Mutating a nanobody against a bacterial BIG2 domain-containing protein

The target was a bacterial BIG2 domain-containing protein: MRRIRLTALLLLVACDNPMTIPVAMSISISPAELSFTAIGQTASVIATVKDQNGAPMAAMIEWMTTDESVASISSEGPVSSITVTSAGTGTATIVASSHPVAVSAAVTVVQDSGATTTLPSADRG

The starting nanobody, numbered sequentially rather than by an antibody scheme: QVQLQESGGGLVQAGGSLRLSCAASGNISIFSFRGWYRQAPGKEREFVAAISYFGFTEYADSVKGRFTISRDNAKNTVYLQMNSLKPEDTAVYYCASFNKGYWGQGTQVTVSS

Here is the predicted structure of the unmutated complex.
Amino acid sequence: MRRIRLTALLLLVACDNPMTIPVAMSISISPAELSFTAIGQTASVIATVKDQNGAPMAAMIEWMTTDESVASISSEGPVSSITVTSAGTGTATIVASSHPVAVSAAVTVVQDSGATTTLPSADRG
Amino acid sequence: QVQLQESGGGLVQAGGSLRLSCAASGNISIFSFRGWYRQAPGKEREFVAAISYFGFTEYADSVKGRFTISRDNAKNTVYLQMNSLKPEDTAVYYCASFNKGYWGQGTQVTVSS
Repeated sequence: MRRIRLTALLLLVACDNPMTIPVAMSISISPAELSFTAIGQTASVIATVKDQNGAPMAAMIEWMTTDESVASISSEGPVSSITVTSAGTGTATIVASSHPVAVSAAVTVVQDSGATTTLPSADRG
Repeated sequence: QVQLQESGGGLVQAGGSLRLSCAASGNISIFSFRGWYRQAPGKEREFVAAISYFGFTEYADSVKGRFTISRDNAKNTVYLQMNSLKPEDTAVYYCASFNKGYWGQGTQVTVSS
């Protein structure tokens, strides 16, 4: 009598392994910090989702800004790249999410108008 | 086409709780984050919380651990559970569909000391 039936049962249990299906394990955002020096400036921001093997994978990406009056975005998704526009001075966070992973980028907008404050005690004119 | 209606505001003592609801009618994109801004008297509007269609959440630092946002996609409704309320939470709370300018009319939350 052959014991092959026990080996075949073990092979059936091994066929329950879902490791060949890509699963979103991490998401990165580039750049992770945006510093604008004027209103109306733009920058591209890219999110990359990687699977359980560290390989880039296709994924639907949701985008938001925490303050559209400071930093606006060109799309809510599903695109992997958006344009961020400085809309007003302050700070905001850009969030990229592809369930169950998410990442954010910090945005700082100052208005460097060239209105240099000359200290009154250092008057040269 | 999109209409947002807040409910659940009111007067509550410090340390108390309120639950806000935001019902939406019309076609909302599955990529649209839903959530809440608030505006206190004499202050700029500030972000409170957001939730994606797929359940990712983001919170303002001032409310983390005290507020919980959730959504029921079948009812097209977003909820904000506000616990451990402080006088500083007093504001008009606006439900929003982010990035498209859809806003509710606001619901007043007043936290008395």

All structures and binding effects here were computed, not measured, and may be mistaken.

Step 1 made F33Q in the binder's CDR1, and the prediction was weaker binding than for the starting design, which remained the reference (the best design so far). F33 had rested against target E62, W63 and M64, whereas the mutant could not be placed reliably. Glutamine is smaller and polar, and probably could not replace a flat ring lying on that strand.

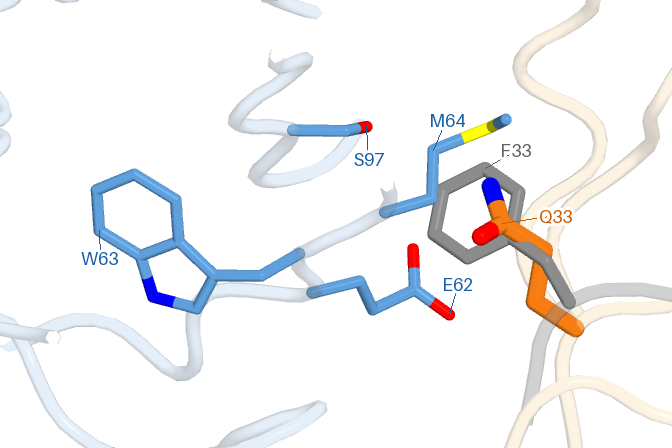
F33Q overlaid on the earlier pose by target E62, W63, M64 and S97, with the old side chain gray, the new one orange and the target blue. Dashes in these pictures mark polar contacts in a single prediction; the text follows the consensus of the predictions, so the two can differ.

In step 2, F98E and N99S in CDR3 were expected to lower affinity, and were dropped. Binder F98 had touched target M64, and N99 had touched target I73 and E76. No dependable pose emerged for the mutant. Putting a charge beside methionine or shortening residue 99 could each have hurt, but the pair did not separate those effects.

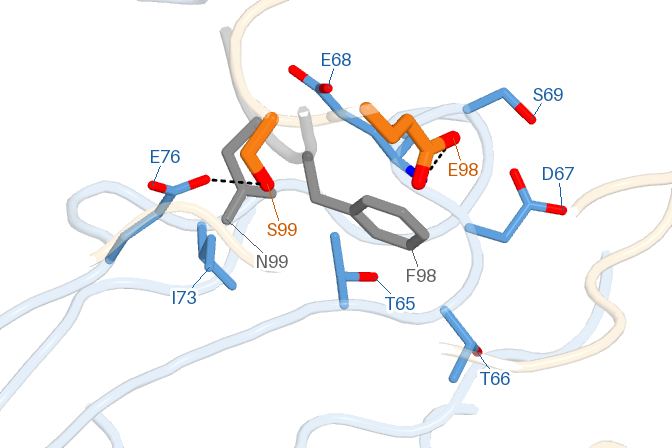
F98E and N99S with target T65, T66, D67, E68, S69, I73 and E76.

Once F56Y and E58F were made in CDR2 in step 3, the binder was predicted to grip the target far more tightly, and this became the reference. Y56 kept the old ring's contacts with target V95, S97 and A102. Binder E58 had touched only target V95, while F58 also reached T66. Elsewhere, binder F54 gained a backbone hydrogen bond to target E62, and binder N99 lost contact with target E76. A phenyl ring plausibly suited the valine and threonine methyl groups better than a carboxylate did, though neither mutation was tested alone.

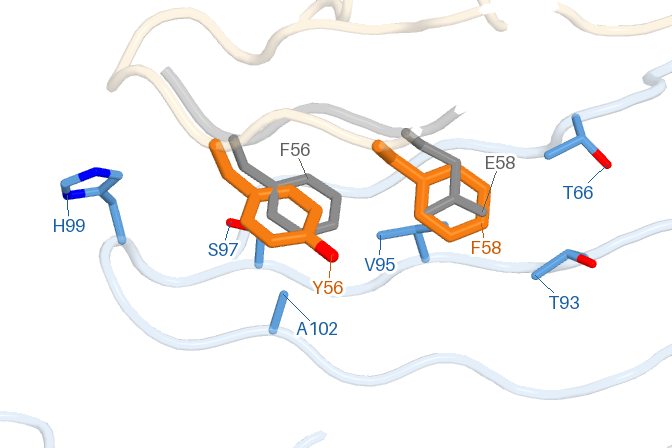
F56Y and E58F with target T66, T93, V95, S97, H99 and A102.

When S52H and F58L were introduced into CDR2 in step 4, predicted binding declined sharply, so the reference stood. Binder S52 had hydrogen-bonded to target E62, and F58 had covered target T66 and V95. The mutant had no trustworthy pose. Histidine may have been too bulky for the serine's place, and leucine may have covered less surface than the ring.

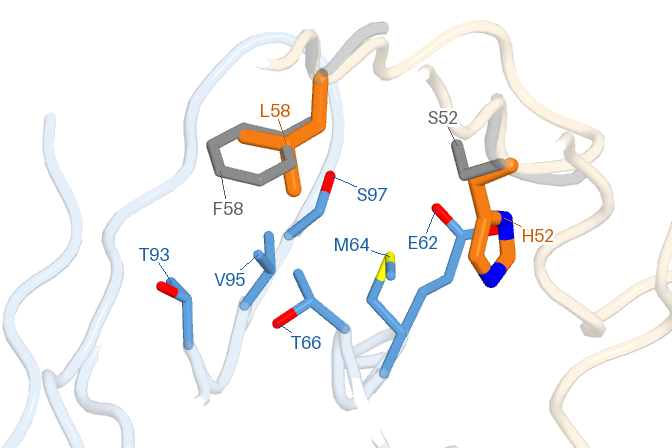
S52H and F58L overlaid on the earlier pose, with target E62, M64, T66, T93, V95 and S97.

For step 5, the prediction was that S52T alone greatly weakened binding, and it was rejected. The serine's hydrogen bond to target E62 gave way to a complex too uncertain to interpret. Threonine keeps the hydroxyl, so I suspect its extra methyl group crowded the site or turned that hydroxyl away.

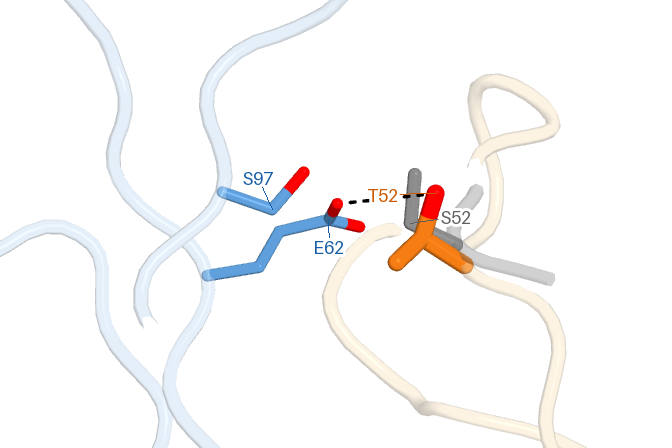
S52T with target E62 and S97.

F33W and Y56F, in step 6, were expected to lower affinity and were not kept. W33 still touched target M64 but traded E62 and W63 for V95 and S97. F56 left target V95, kept S97 and A102, and picked up P100 and V101. Binder A50 lost target M64, while binder F58 gained target T93. The larger indole may have displaced its neighbors, although the loss of the tyrosine hydroxyl could also have mattered.

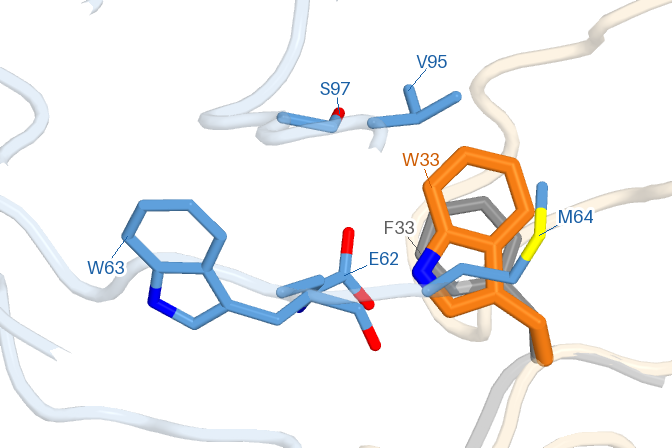
F33W with target E62, W63, M64, V95 and S97.

With S52N and G101Y made in step 7, the modelled grip was far looser, and the reference stayed. N52 hydrogen-bonded to target S97 instead of E62. In CDR3, G101 had made a backbone hydrogen bond to target E68, but Y101 found no lasting partner. Binder S29 lost its bond to target E76, and binder F31 shifted from target E76 and G77 toward E62. Either mutation could have unsettled the fit, since both enlarged a small residue that had bonded to a glutamate.

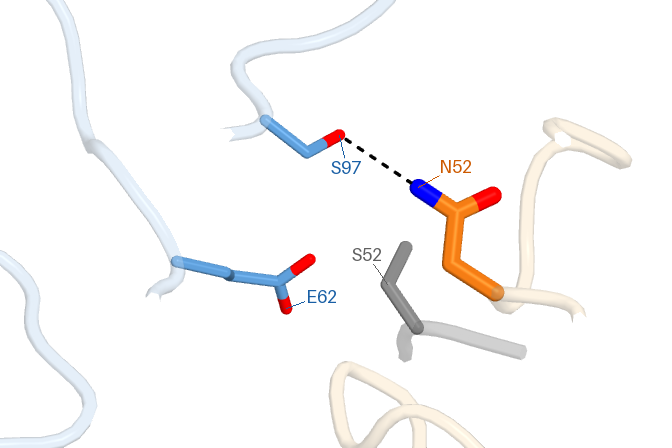
S52N with target E62 and S97.

When G55T and F98Y went into the reference in step 8, computed binding fell steeply, and both were discarded. G55 in CDR2 had only grazed target H99, and T55 made no consistent contact. Y98 sat against target M64 as F98 had. Target E76 lost a hydrogen bond from binder S32 and gained contact with binder N99. These changes hardly explained so large a drop, though the loop may have needed glycine's flexibility at 55.

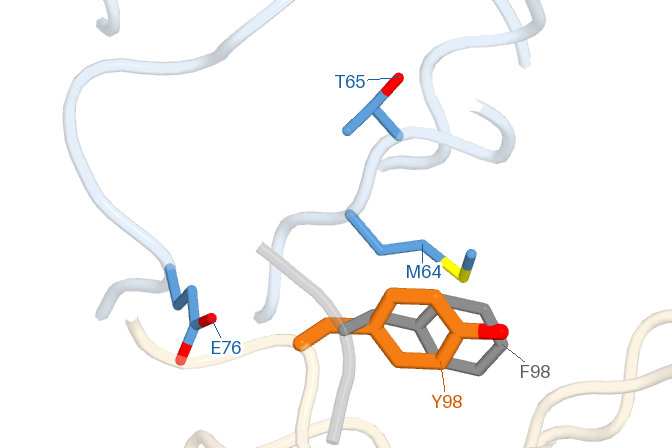
F98Y with target M64, T65 and E76.

The forecast for step 9 was that I30N in CDR1 left binding about unchanged, so the reference kept I30. Both side chains merely brushed target E62, which suggested that the isoleucine contributed little directly. Target E76 gained a backbone hydrogen bond from binder S32 and a contact with binder N99, without evident benefit.

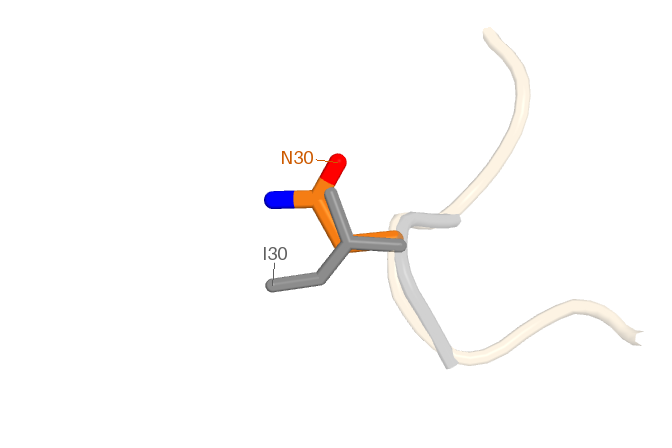
I30N, with no target residue near enough to draw.

I30K, in step 10, was expected to lower affinity and was also left out. The isoleucine's faint contact with target E62 disappeared, and lysine formed no steady interaction despite its opposite charge. So small a change in contacts did not account for the decline.

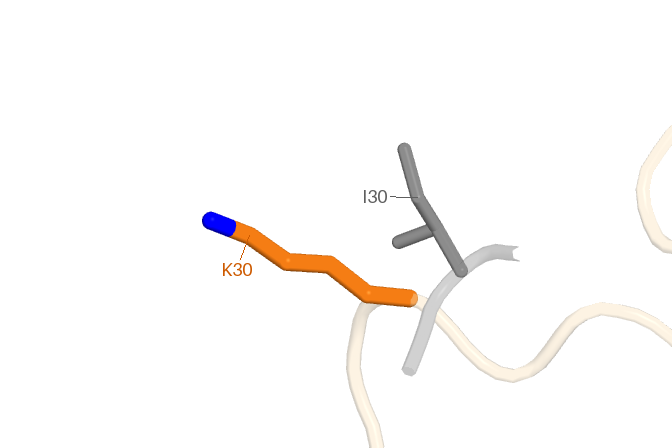
I30K, with no target residue within drawing range.

Once F33M was made in step 11, the binder was predicted to hold the target far more loosely, and F33 was retained. The ring had lain across target E62, W63 and M64, while the mutant had no convincing placement. Methionine is hydrophobic but flexible, so shape appeared to matter here as well as greasiness.

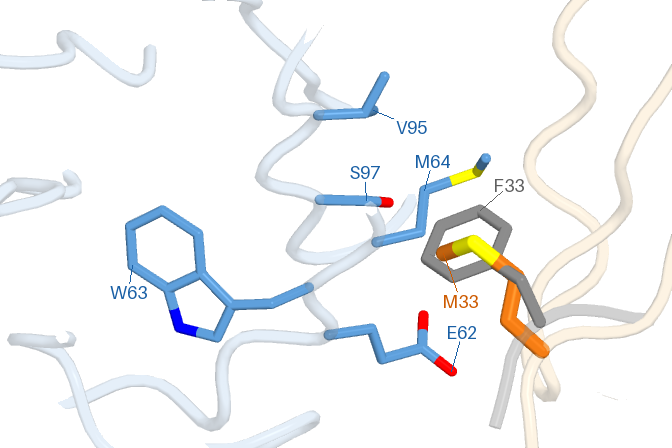
F33M overlaid on the earlier pose, with target E62, W63, M64, V95 and S97.

When S52P and Y56F were introduced in step 12, predicted binding declined heavily, and neither was carried forward. Binder S52 had bonded to target E62, and Y56 had covered target V95, S97 and A102. The new contacts could not be assigned reliably. Proline lacks a hydroxyl and constrains the backbone, making it the likelier cause, especially as the starting design had docked with F56.

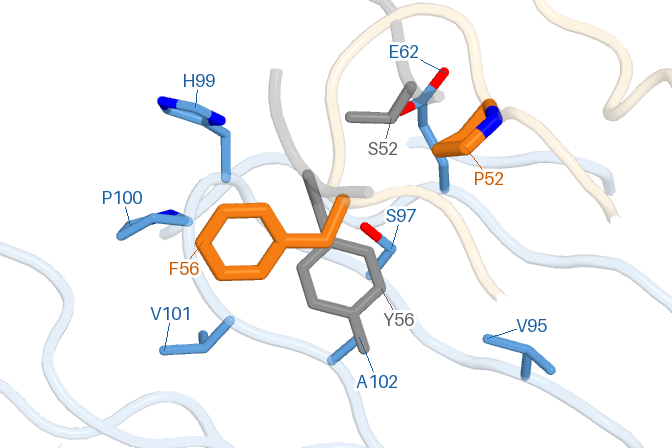
S52P and Y56F with target E62, V95, S97, H99, P100, V101 and A102.

In step 13, the prediction was that S32G and F98P strengthened binding, and the pair joined the reference. G32 gave up the serine's hydrogen bond to target E76, while P98 kept the contact with target M64. Target E76 now took a hydrogen bond from binder N99 and a salt bridge from binder K100, though it lost its bond to binder S29. Binder F31 also let go of target M60 and P78. Handing the glutamate from CDR1 to CDR3, with a charged partner, may have outweighed those losses.

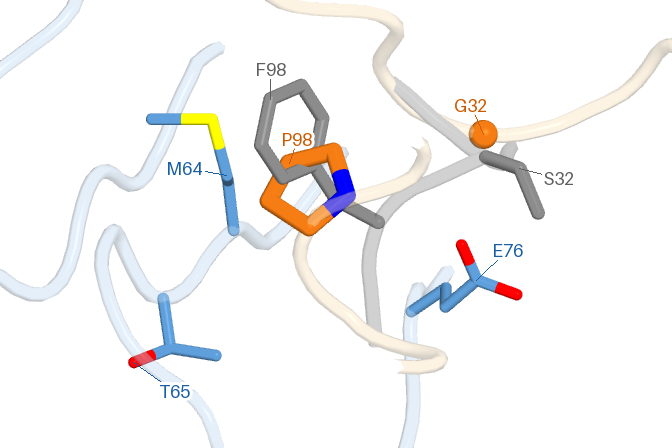
S32G and F98P with target M64, T65 and E76.

F33M and N99I, in step 14, were expected to lower affinity greatly and were rejected. Binder N99 had hydrogen-bonded to the target backbone at W63 and T65, bonded to E76 and leaned on I73. Isoleucine's side chain cannot make hydrogen bonds, and the ring over target E62, W63 and M64 was gone too. No reliable pose resulted. Since F33M alone had already been very damaging, the cost of N99I remained unknown.

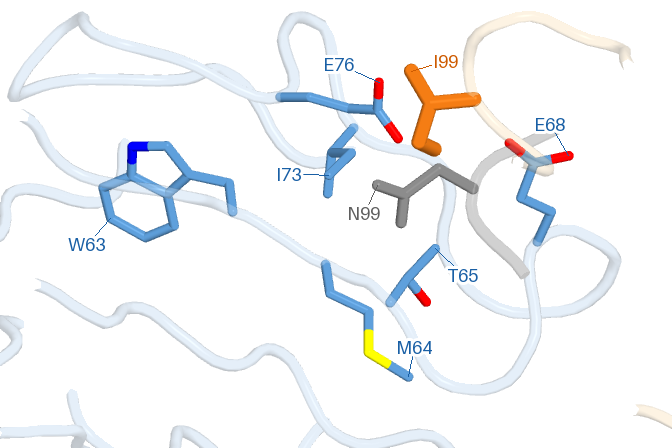
N99I with target W63, M64, T65, E68, I73 and E76.

With F54G made in CDR2 in step 15, the binder was predicted to grip more tightly, giving a new reference. The ring's contacts with target M60 and E62 vanished, but G54 kept the backbone hydrogen bond to E62 and added one to target H99. Binder F31 now settled against target M60, E62 and P78, so removing one ring may have made room for another. The gain came even though binder P98 lost target M64 and binder N99 lost its bonds to target T65 and E76.

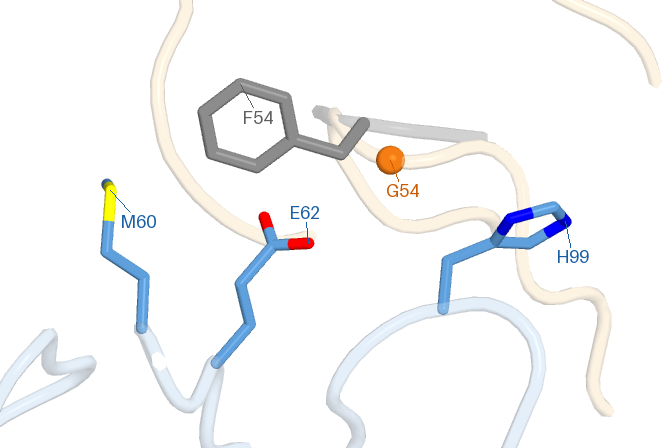
F54G with target M60, E62 and H99.

When Y53F was introduced in step 16, modelled binding held about steady, and the reference kept Y53. Either residue hydrogen-bonded to target E62 through the CDR2 backbone, which probably explained why the side-chain hydroxyl was dispensable.

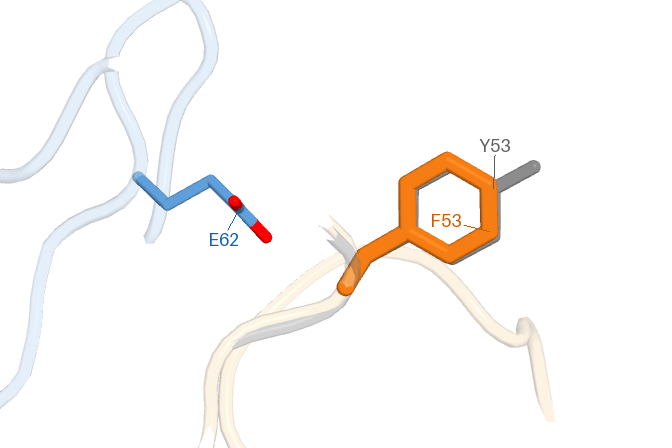
Y53F with target E62.

For step 17, the estimate was that G32S weakened binding, so G32 stayed. In this reference the glycine had a backbone hydrogen bond to target E62, whereas serine only skimmed target E76. Binder F31 lost target E62, binder F33 lost target S97, and binder G54 lost its bond to target H99, although binder N99 regained its bond to target E76. Glycine seemed to let CDR1 and CDR2 seat together, at least in this background.

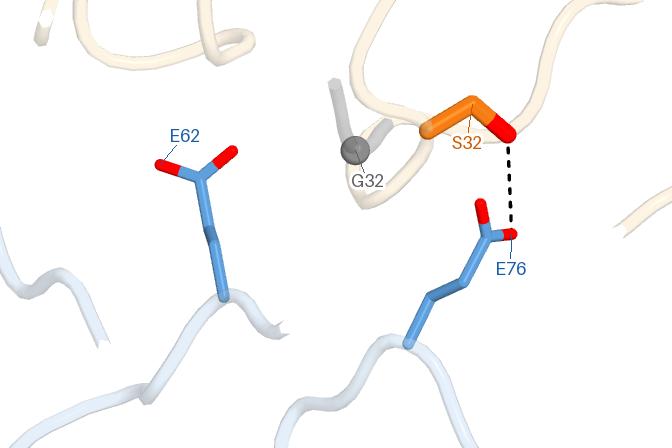
G32S with target E62 and E76.

Y53K and G54N, in step 18, were expected to reduce affinity severely and were dropped. Both residues kept their backbone bonds to target E62 and now pressed against it, while N54 touched target H99 without the former hydrogen bond. Binder F31 lost target M60, E62 and P78, the same contacts it had gained with G54. That fit the idea that a side chain at 54 competed with F31, although the lysine could have contributed.

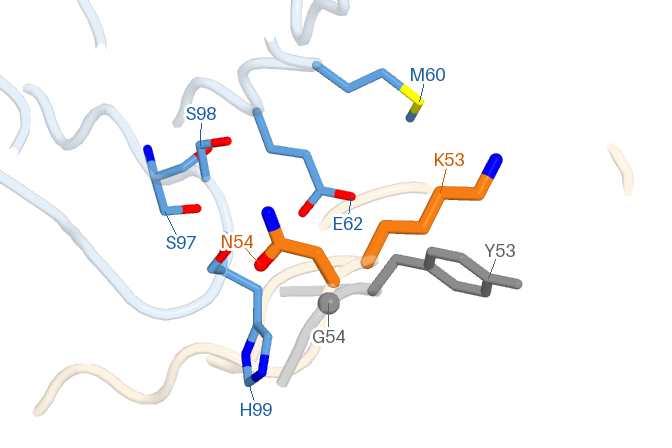
Y53K and G54N with target M60, E62, S97, S98 and H99.

Once F33M was made in the updated reference in step 19, the predicted grip was again far looser, and the mutation was discarded. This time the contacts could be read: F33 had spanned target E62, W63, M64 and S97, while M33 reached only M64. That supported the view that the ring's breadth mattered.

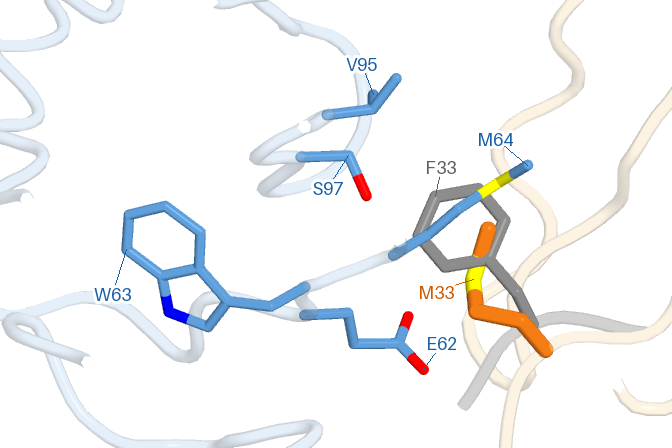
F33M with target E62, W63, M64, V95 and S97.

The best design overall came from step 15, carried S32G, F54G, F56Y, E58F and F98P, and was predicted to bind far better than the start, with a confidently modelled interface: QVQLQESGGGLVQAGGSLRLSCAASGNISIFGFRGWYRQAPGKEREFVAAISYGGYTFYADSVKGRFTISRDNAKNTVYLQMNSLKPEDTAVYYCASPNKGYWGQGTQVTVSS

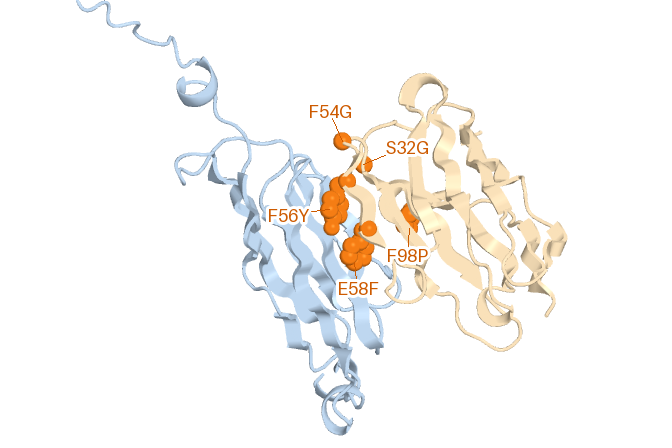
The final complex, with the target pale blue, the binder pale orange and the side chains that differ from the start as orange spheres.

For this target, the predictions favored aromatic side chains laid over its exposed strands. Binder F33 covered target E62, W63, M64 and S97, and phenylalanine fared better there than glutamine, methionine or, in a paired mutation, tryptophan. Binder Y56 and F58, favored as a pair, covered the patch around target V95. Binder F31 lay against the target loops at M60 and E76 to P78, while binder Y37, F47 and A50 met the region of target M64 and T66, though those four positions were never varied.

The predictions also favored precise polar partners for target E62 and E76. For E62, that meant a serine at binder position 52 and backbone hydrogen bonds from 32, 53 and 54, with glycine preferred at 32 and 54. For E76, it meant a salt bridge from binder K100, which appeared when G32 and P98 arrived together, with binder N99 alongside on target I73.

On these predictions, the things to avoid were replacing binder F33 or S52, even conservatively, restoring side chains at 32 or 54, and placing lysine at 30. Enlarging binder G55 or G101 and replacing N99 looked risky, but were tried only in pairs. I30N and Y53F were tolerated without any predicted gain.